Substitutions in a nanobody against a bacterial zinc ribbon domain-containing protein

The target, a bacterial zinc ribbon domain-containing protein or one domain of it: MRGRMLPCERCGRMVTIRSKGLCPACRAKELPPKERAAIRVKAKPKGKSLAVFFGAHVARLSMTRRSATGAYIPCPGVSNICHLYPKRKYKSVAEDNDNIIYLTADEHTRFDYLLDTMDFDRLLEEFGDTWLLVAKKMRDLAPRVEEAGKLKTRLLSWIEENKDYF

The starting nanobody: QVQLVEYGGGSVQAGGYLRLSCVASGSVSKIFSGGWYRQAPGKERELVASIRNARRTNYADSVKGRFTISRDNAKNTVYLQMNSLKPEDTAVYYCAAKFPGGGGLEYWGQGTQVTVSS

Modelled complex:
């Protein structure tokens, strides 16, 4: 469920997630250096919940504030952490760091729609090189995806048909 | 700055052939879709042939079986092979292209004249 946007008490940016009234970037600046170093540790989930997994990715995104397309993300939140293989169907990779890309909220919504409809040509048209990168990541991840589905088969076929773009 | 430049136009006798080239240059990725359009004097510009992605082609009925659109991604070039030319094929031929990530923006060349004599 998408949280309501509220202003960060330090910077004023509208965000969906706050900690102690602050967006993730402002909250990170208030942590002691030792705790900041711990945040920079690999975004490997503890393996106990999706919330810990998402939090690590939000923290990592807060360091760059850039979507995979280069677009600026002023206050990173869960809406910016995009699963390549959707987490509800593909639970075997739901907490796999290789199954994640960072997008703006609008990009994420559009990406999910086009991927759900398997409109890979439109993904190439609208996302360009970002889609080519994502397609390669999904191909490389496919052997670890345990769930049955047409997405793997259709994607691999599309990659072969369009191999000149790679 | 994307530029499309058409090559290969000229004058030929009916029944002859020409090969048009459209070369994309500038800070560009490989062409996502390419097309050839033509405009004869006093007529509206019409689609002649298009190619999308790697291989999805479409042709105007008047040129099917005579014209072939193709591409060479290594050269970022779209071709139009025009066989069995007829006087009614006389027109200015324009190249148009879209690129991945461009949000539907279409670029156009300046055009090249094709004249087919009886």
């Amino acid at each position: 469920m998408r949280g309501r946007m509220l202003p960060c008490e330090r910077c004023g940016r509208m965000v969906t997630i706050r900690s102690k009234g602050l967006c993730p970037a402002c909250r990170a600046k208030e942590l002691p250096p030792k705790e900041r170093a711990a945040i920079r540790v690999k975004a490997k989930p503890k393996g106990k919940s999706l919330a810990v997994f998402f939090g690590a990715h939000v923290a990592r995104l807060s360091m760059t504030r850039r979507s995979a397309t280069g677009a600026y993300i002023p206050c990173p939140g869960v809406s910016n952490i995009c699963h390549l293989y959707p987490k509800r169907k593909y639970k075997s990779v739901a907490e796999d760091n290789d199954n994640i890309i960072y997008l703006t909220a609008d990009e994420h919504t559009r990406f999910d729609y086009l991927l759900d409809t398997m409109d890979f040509d439109r993904l190439l048209e609208e996302f360009g090189d970002t889609w080519l990168l994502v397609a390669k990541k999904m191909r490389d991840l496919a052997p670890r995806v345990e769930e049955a589905g047409k997405l793997k088969t259709r994607l691999l076929s599309w990659i072969e048909e369009n191999k000149d773009y790679f | 700055q994307v530029q499309l430049v058409e090559y290969g136009g000229g004058s030929v006798q009916a029944g002859g052939y020409l090969r048009l080239s459209c070369v994309a240059s500038g800070s560009v990725s490989k062409i996502f879709s390419g097309g050839w359009y033509r405009q004869a004097p006093g007529k509206e510009r019409e689609l002649v042939a298009s190619i999308r992605n790697a291989r999805r082609t479409n042709y105007a009925d008047s040129v099917k079986g005579r014209f072939t659109i193709s591409r060479d991604n290594a050269k970022n070039t779209v071709y139009l092979q025009m066989n069995s030319l007829k006087p009614e094929d006389t027109a200015v031929y324009y190249c148009a292209a879209k690129f991945p990530g461009g949000g539907g923006l279409e670029y156009w060349g300046q055009g090249t004249q094709v004249t087919v004599s009886s």

The site is a mostly helical patch where the target's acidic D121, E125 and D129 lie near L124, G128, N162 and Y165. Numbering runs sequentially along each chain. Below, residues numbered above 118 are the target's, and the rest are the nanobody's unless stated otherwise.

All structures and binding effects here are model predictions, and experiments might show something different. Each mutant is made from and compared with the baseline, the best design so far.

1. R56 in CDR2 grazes the target's D121, and P100 in CDR3 rests against L124. What is the expected effect of R56S with P100V? They are expected to enhance binding greatly, and both enter the baseline. S56 makes no lasting contact, while V100 packs against L124, G128 and Y165. K30 gains a hydrogen bond to the Y165 backbone, and R52 bonds to N162 and Y165, although N53 loses its bond to D121. Branched valine probably fills this hydrophobic patch better, but neither substitution is tested alone.

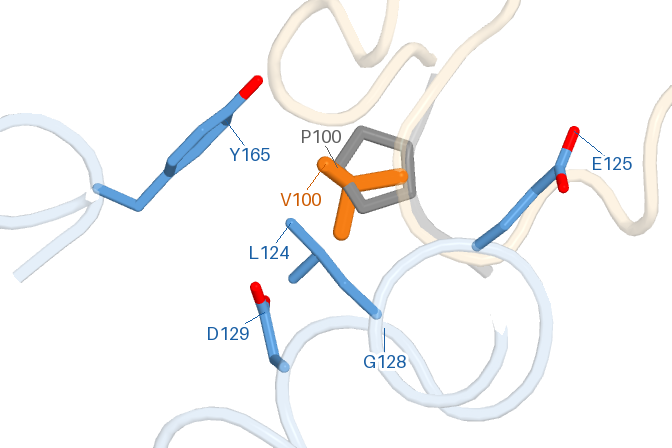
P100V is shown with the old side chain in gray, the new one in orange and target residues, including L124, G128 and Y165, in blue. Here and below, any dashes link polar atoms that lie close in one sampled model; the discussion ignores those that don't recur across predictions.

2. In CDR1, K30 contacts Y165 and F32 lies across D121, L124 and E125. In CDR3, G101 bonds backbone to backbone with L124 and E125, and G104 brushes E125. What is the verdict on K30R, F32L, G101S and G104S? They are predicted to be strongly detrimental, so the baseline stands. The nanobody shifts, and R30 and R52 form salt bridges with D129 and E125, respectively. However, L32 and R52 lose D121, S101 loses the backbone bonds, and I31 no longer bonds to Y165. These losses apparently outweigh the new charge pairs.

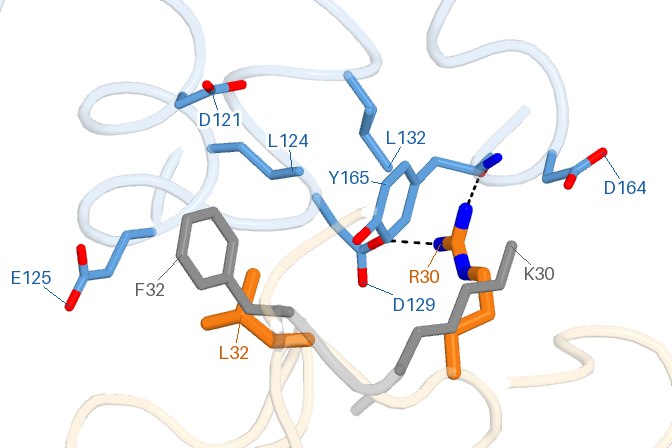
F32L and K30R appear near target residues D121, L124, E125, D129 and Y165.

3. N53 hydrogen-bonds to N162, K98 grazes E125, V100 covers the hydrophobic patch, and G102 bonds to the E125 backbone. Would swapping in N53R, K98D, V100I and G102N be an upgrade? No, it is a large predicted downgrade, with no reliable binding position. Aspartate may repel E125 and the larger side chains may crowd the interface, though their effects cannot be separated.

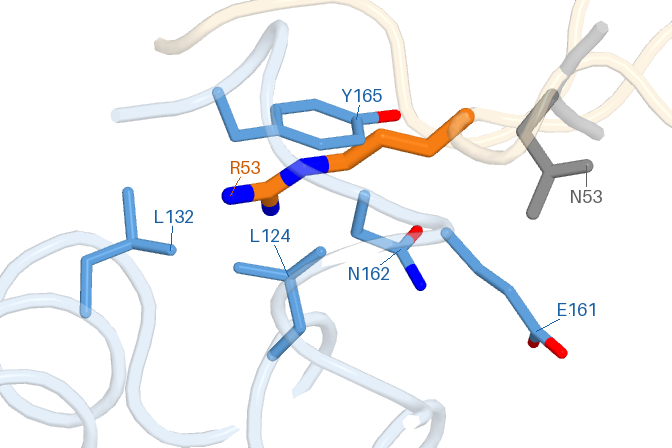
N53R is laid onto the baseline pose near target residues E161, N162 and Y165.

4. K98 and F99 in CDR3 touch E125 only lightly. How should K98M with F99S affect binding? They are expected to diminish it sharply, and no dependable complex emerges. Such faint contacts do not explain the loss. Perhaps the lysine's charge suits this acidic surface, or the phenylalanine supports the loop.

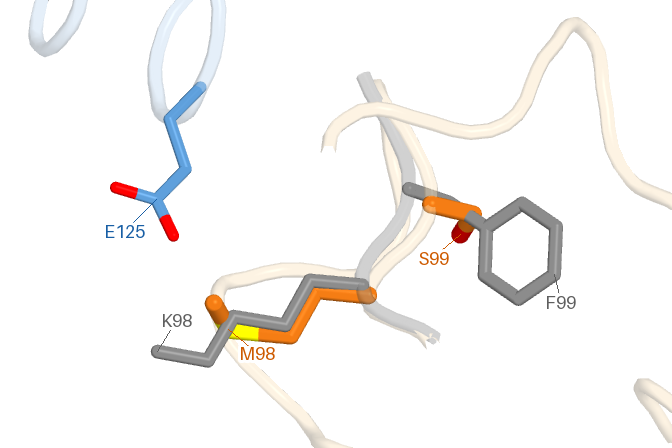
K98M and F99S are overlaid on the baseline pose beside target residue E125.

5. F32 covers D121, L124 and E125, while R52 forms a salt bridge with D121 and bonds to N162 and Y165. What is the verdict on F32D with R52T? The prediction is severely detrimental, and the nanobody's placement becomes uncertain. Putting a carboxylate among the target's acids while removing a positive charge probably trades packing and attraction for repulsion.

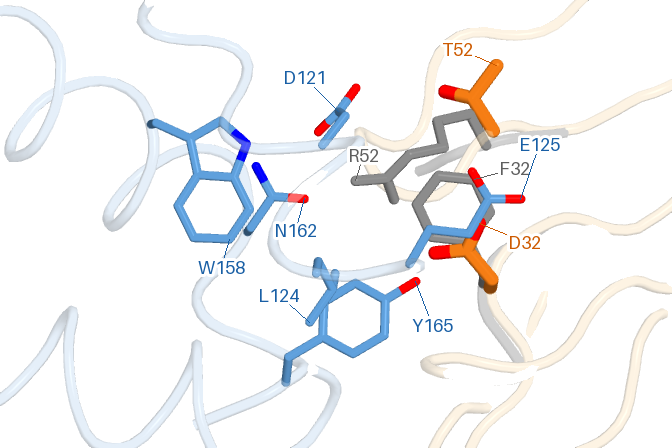
F32D and R52T are laid onto the baseline pose near target residues D121, L124, E125 and N162.

6. K30 contacts Y165, R55 grazes E161, and A54 and L105 have no steady partners. Would K30R, A54S, R55S and L105Q be an upgrade? Yes, they are a predicted upgrade, and all four join the baseline. R30 keeps the Y165 contacts and adds a salt bridge with D129. S54 brushes E161 and N162, while S55 and Q105 make no lasting contact. N53 gains a bond to D121 and packing against Y165, and K98 pairs with E125, although R52 loses its bonds to N162 and Y165. Arginine's reach to D129 plausibly helps, but it is not isolated here and does not rescue mutant 2.

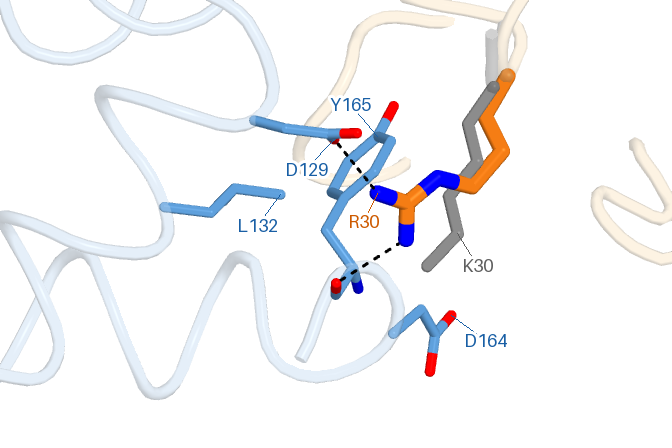
K30R appears with target residues D129, L132, D164 and Y165.

7. R30 pairs with D129 and R52 with D121, while G101 and G102 bond to the target's backbone. What should R30G, R52K, G101Y and G102K do to binding? They are expected to diminish it greatly, leaving no convincing arrangement. Glycine cannot replace the R30 salt bridge, and the bulky CDR3 side chains probably hold the two backbones apart.

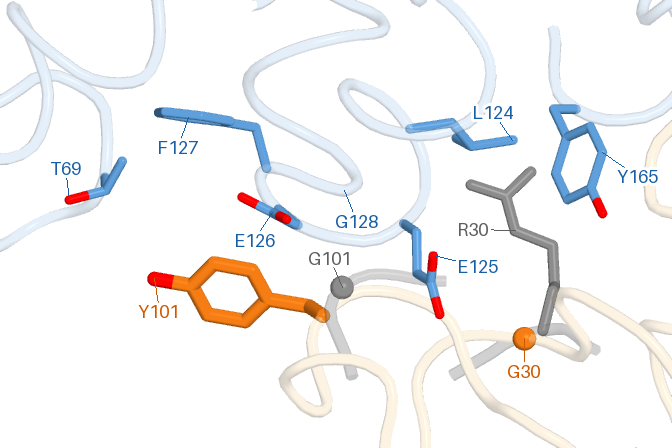
G101Y and R30G are shown near target residues L124, E125, G128 and Y165.

8. N53 bonds to D121 and N162, S54 skims E161 and N162, V100 sits on the hydrophobic patch, and G103 bonds to the E125 backbone. What is the verdict on N53G, S54P, V100G and G103K? They are modelled as highly detrimental, with no settled pose. The new glycines remove contacting side chains, a likely cost, and proline may distort CDR2.

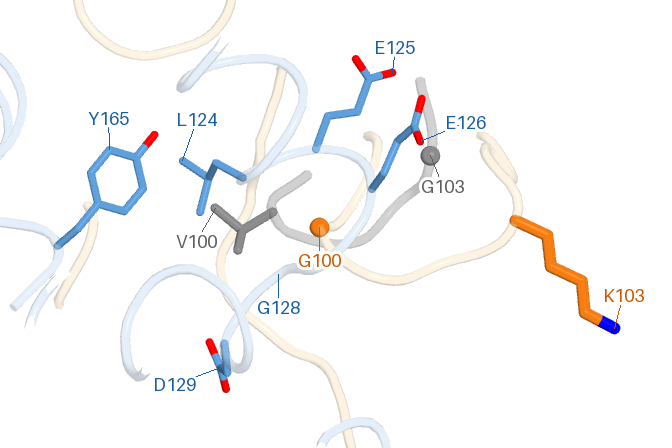
V100G and G103K appear beside target residues L124, E125, G128 and Y165.

9. R30 holds D129 and Y165, F32 packs around L124, and G101 and G103 bond to the target's backbone. Suppose R30H, F32N, G101R and G103N go in: is that an upgrade? No, a steep downgrade is predicted, and the nanobody cannot be placed reliably. Histidine is shorter than arginine and mostly uncharged, while asparagine lacks phenylalanine's nonpolar face, so CDR1 probably loses its grip. Replacing the glycines may add strain.

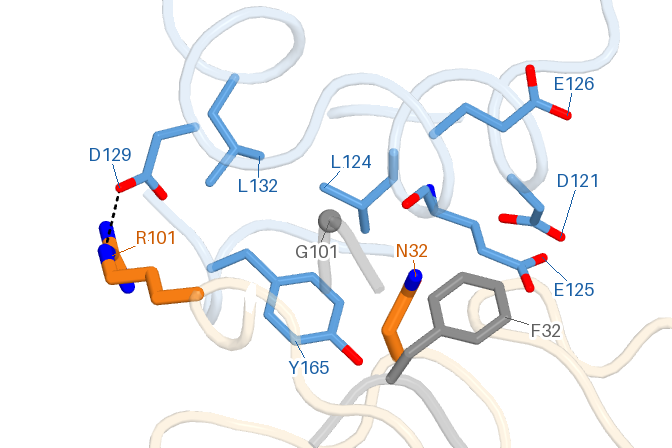
F32N and G101R are drawn with target residues D121, L124, E125 and D129.

10. R30 and R52 form salt bridges, F32 lies against L124 and its neighbors, and S54 grazes E161 and N162. What is the expected effect of R30L, F32Q, R52F and S54P? Predicted binding falls steeply, with no trustworthy complex. The chemistry seems reversed, with hydrophobic groups offered to the target's acids and a polar amide to its leucine.

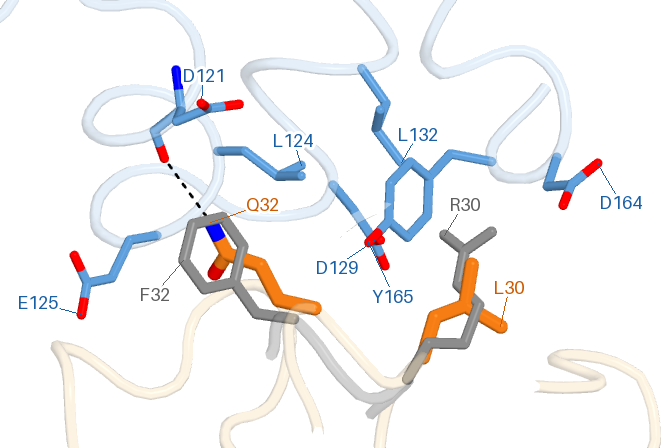
F32Q and R30L appear near target residues D121, L124, D129 and Y165.

11. R52 pairs with D121, and G101 bonds to the backbone of L124 and E125. What is the verdict on R52I with G101V? The pair is computed to be very detrimental, leaving the binding position unresolved. Isoleucine cannot form the salt bridge, and valine may hinder the close approach that glycine allows. Either could account for the loss.

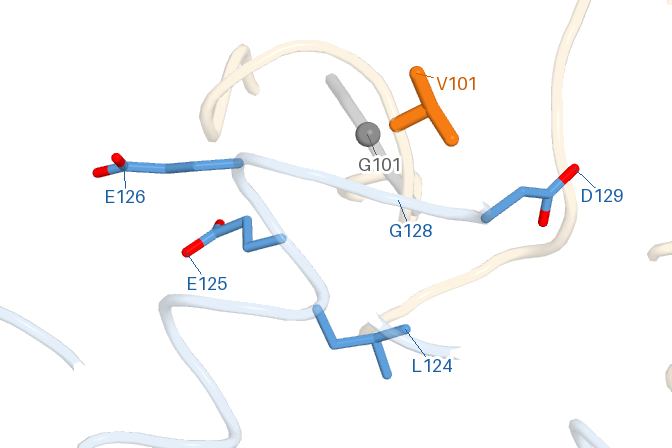
G101V is overlaid on the baseline pose near target residues L124, E125 and G128.

12. R30 reaches D129 and Y165, F32 and V100 both touch L124, and E106 has no steady partner. Would R30K, F32N, V100I and E106T be an upgrade? No, they are a major predicted downgrade, without a credible pose. Losing the aromatic ring is a plausible cause, since every mutant replacing F32 fares badly, though always alongside other substitutions.

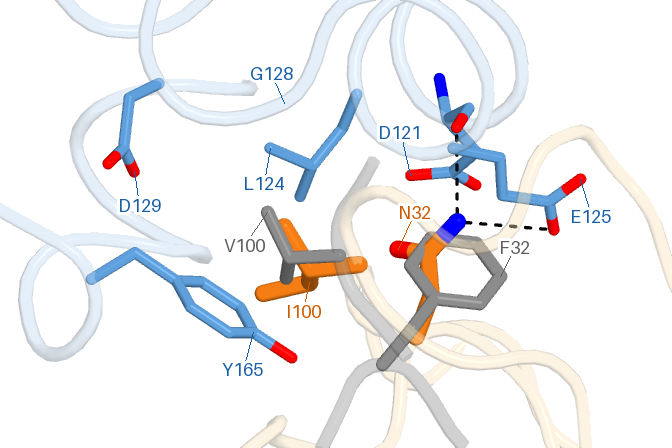
V100I and F32N are shown with target residues D121, L124, G128 and Y165.

13. R30 contacts D129 and Y165, the I31 backbone bonds to Y165, and G101 and G102 bond to the target's backbone. How should R30I, I31L, G101A and G102L affect binding? They are expected to diminish it markedly, and no clear placement results. The lost charge and added bulk in CDR3 may loosen both loops at once.

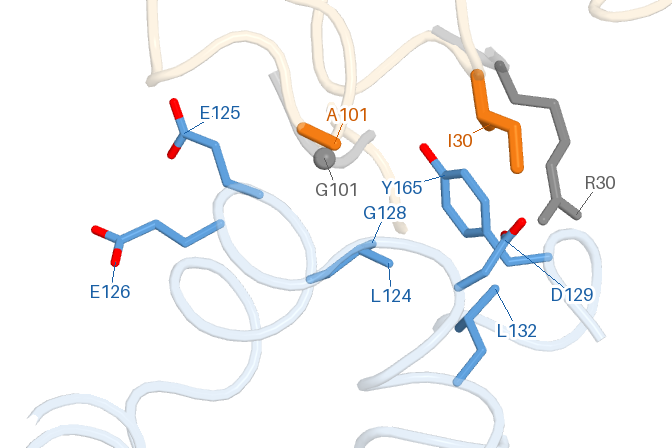
R30I and G101A appear beside target residues L124, E125, D129 and Y165.

14. G102 bonds to the backbone of E125, a residue that G104 only brushes. What is the verdict on G102S with G104S? They are predicted to be about neutral, and the baseline is retained. S102 keeps the backbone bond and S104 the light touch, so small side chains seem to fit here. This suggests that the trouble in mutant 2 comes from F32L or G101S.

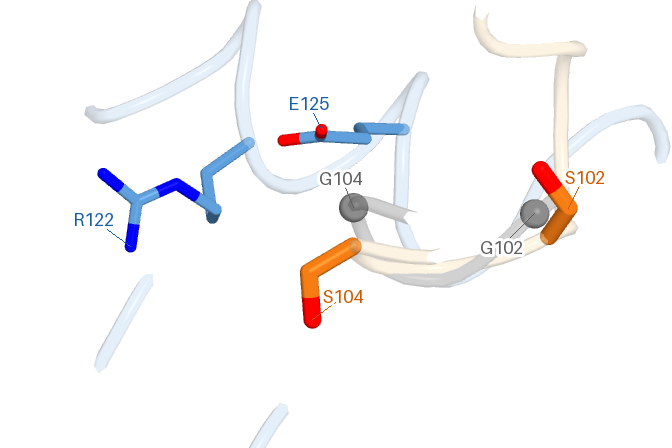
G102S and G104S are drawn with target residues R122 and E125.

15. R30 pairs with D129, N53 bonds to D121 and N162, V100 packs against L124 and Y165, and G103 bonds to the E125 backbone. Would R30V, N53K, V100K and G103V be an upgrade? No, the model gives a large downgrade and no dependable pose. Even on an acidic target, positive charge probably needs a suitable position, and K100 would face a nonpolar patch.

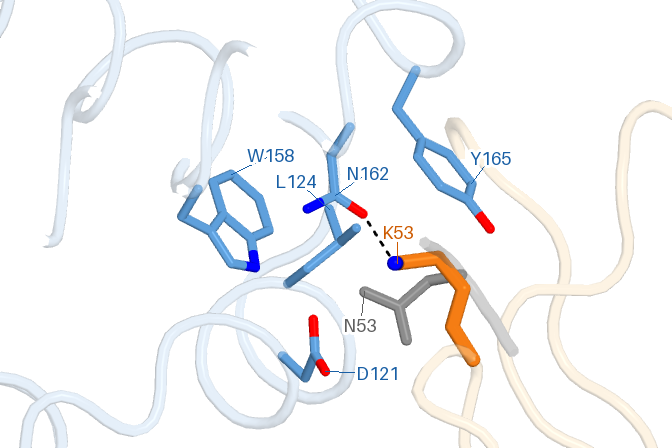
N53K appears among target residues D121, L124, W158, N162 and Y165.

16. R30 pairs with D129, N53 contacts D121, N162 and Y165, S54 skims E161 and N162, and V100 touches L124, G128 and Y165. What is the expected effect of R30K, N53S, S54A and V100L? They are expected to diminish binding, so the baseline stays. K30 keeps Y165 but loses D129, S53 and A54 make no lasting contact, and L100 loses G128. R52 regains its bond to N162, but the backbone bonds from G101 to L124 and from G103 to E125 disappear. Length and shape seem to matter even when the chemistry is similar.

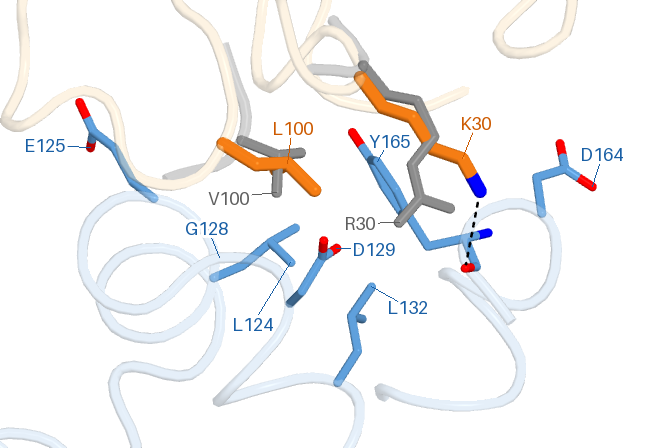
V100L and R30K are shown near target residues L124, G128, D129 and Y165.

The best design overall is mutant 6, carrying K30R, A54S, R55S, R56S, P100V and L105Q. Its interface is modelled with confidence, and it is predicted to bind far better than the start.

Its sequence: QVQLVEYGGGSVQAGGYLRLSCVASGSVSRIFSGGWYRQAPGKERELVASIRNSSSTNYADSVKGRFTISRDNAKNTVYLQMNSLKPEDTAVYYCAAKFVGGGGQEYWGQGTQVTVSS

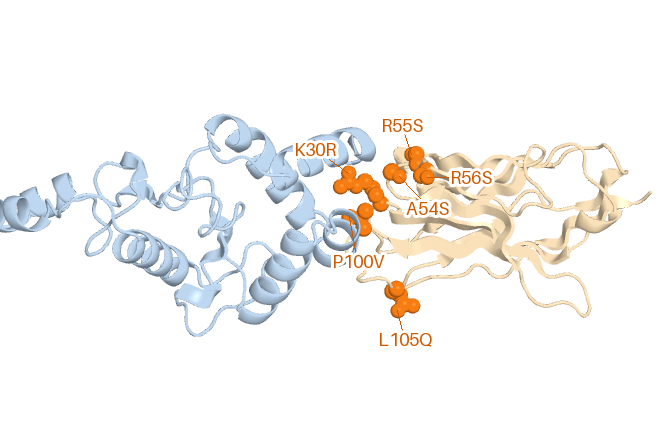
The final complex has the target in pale blue, the nanobody in pale orange and the side chains that differ from the start as orange spheres.

Against this target, the predictions favor hydrophobic packing surrounded by well-placed polar groups. The packing comes from aromatic F32 over D121, L124 and E125, and compact V100 against L124, G128 and Y165. Long, positive side chains meet the acids: R30 with D129, R52 with D121 and K98 with E125. The N53 amide links D121 and N162, while framework R71 and the backbones of I31 and F32 hydrogen-bond to Y165. Glycines 101 to 103 bring CDR3 against the target's backbone, with serine tolerated at 102 and 104.

Because the substitutions come in groups, single-position preferences remain inferences. With that caution, the predictions favor keeping the ring at 32 and the salt-bridging charges, and avoiding bulk at 101 to 103 or departures from asparagine at 53 and valine at 100.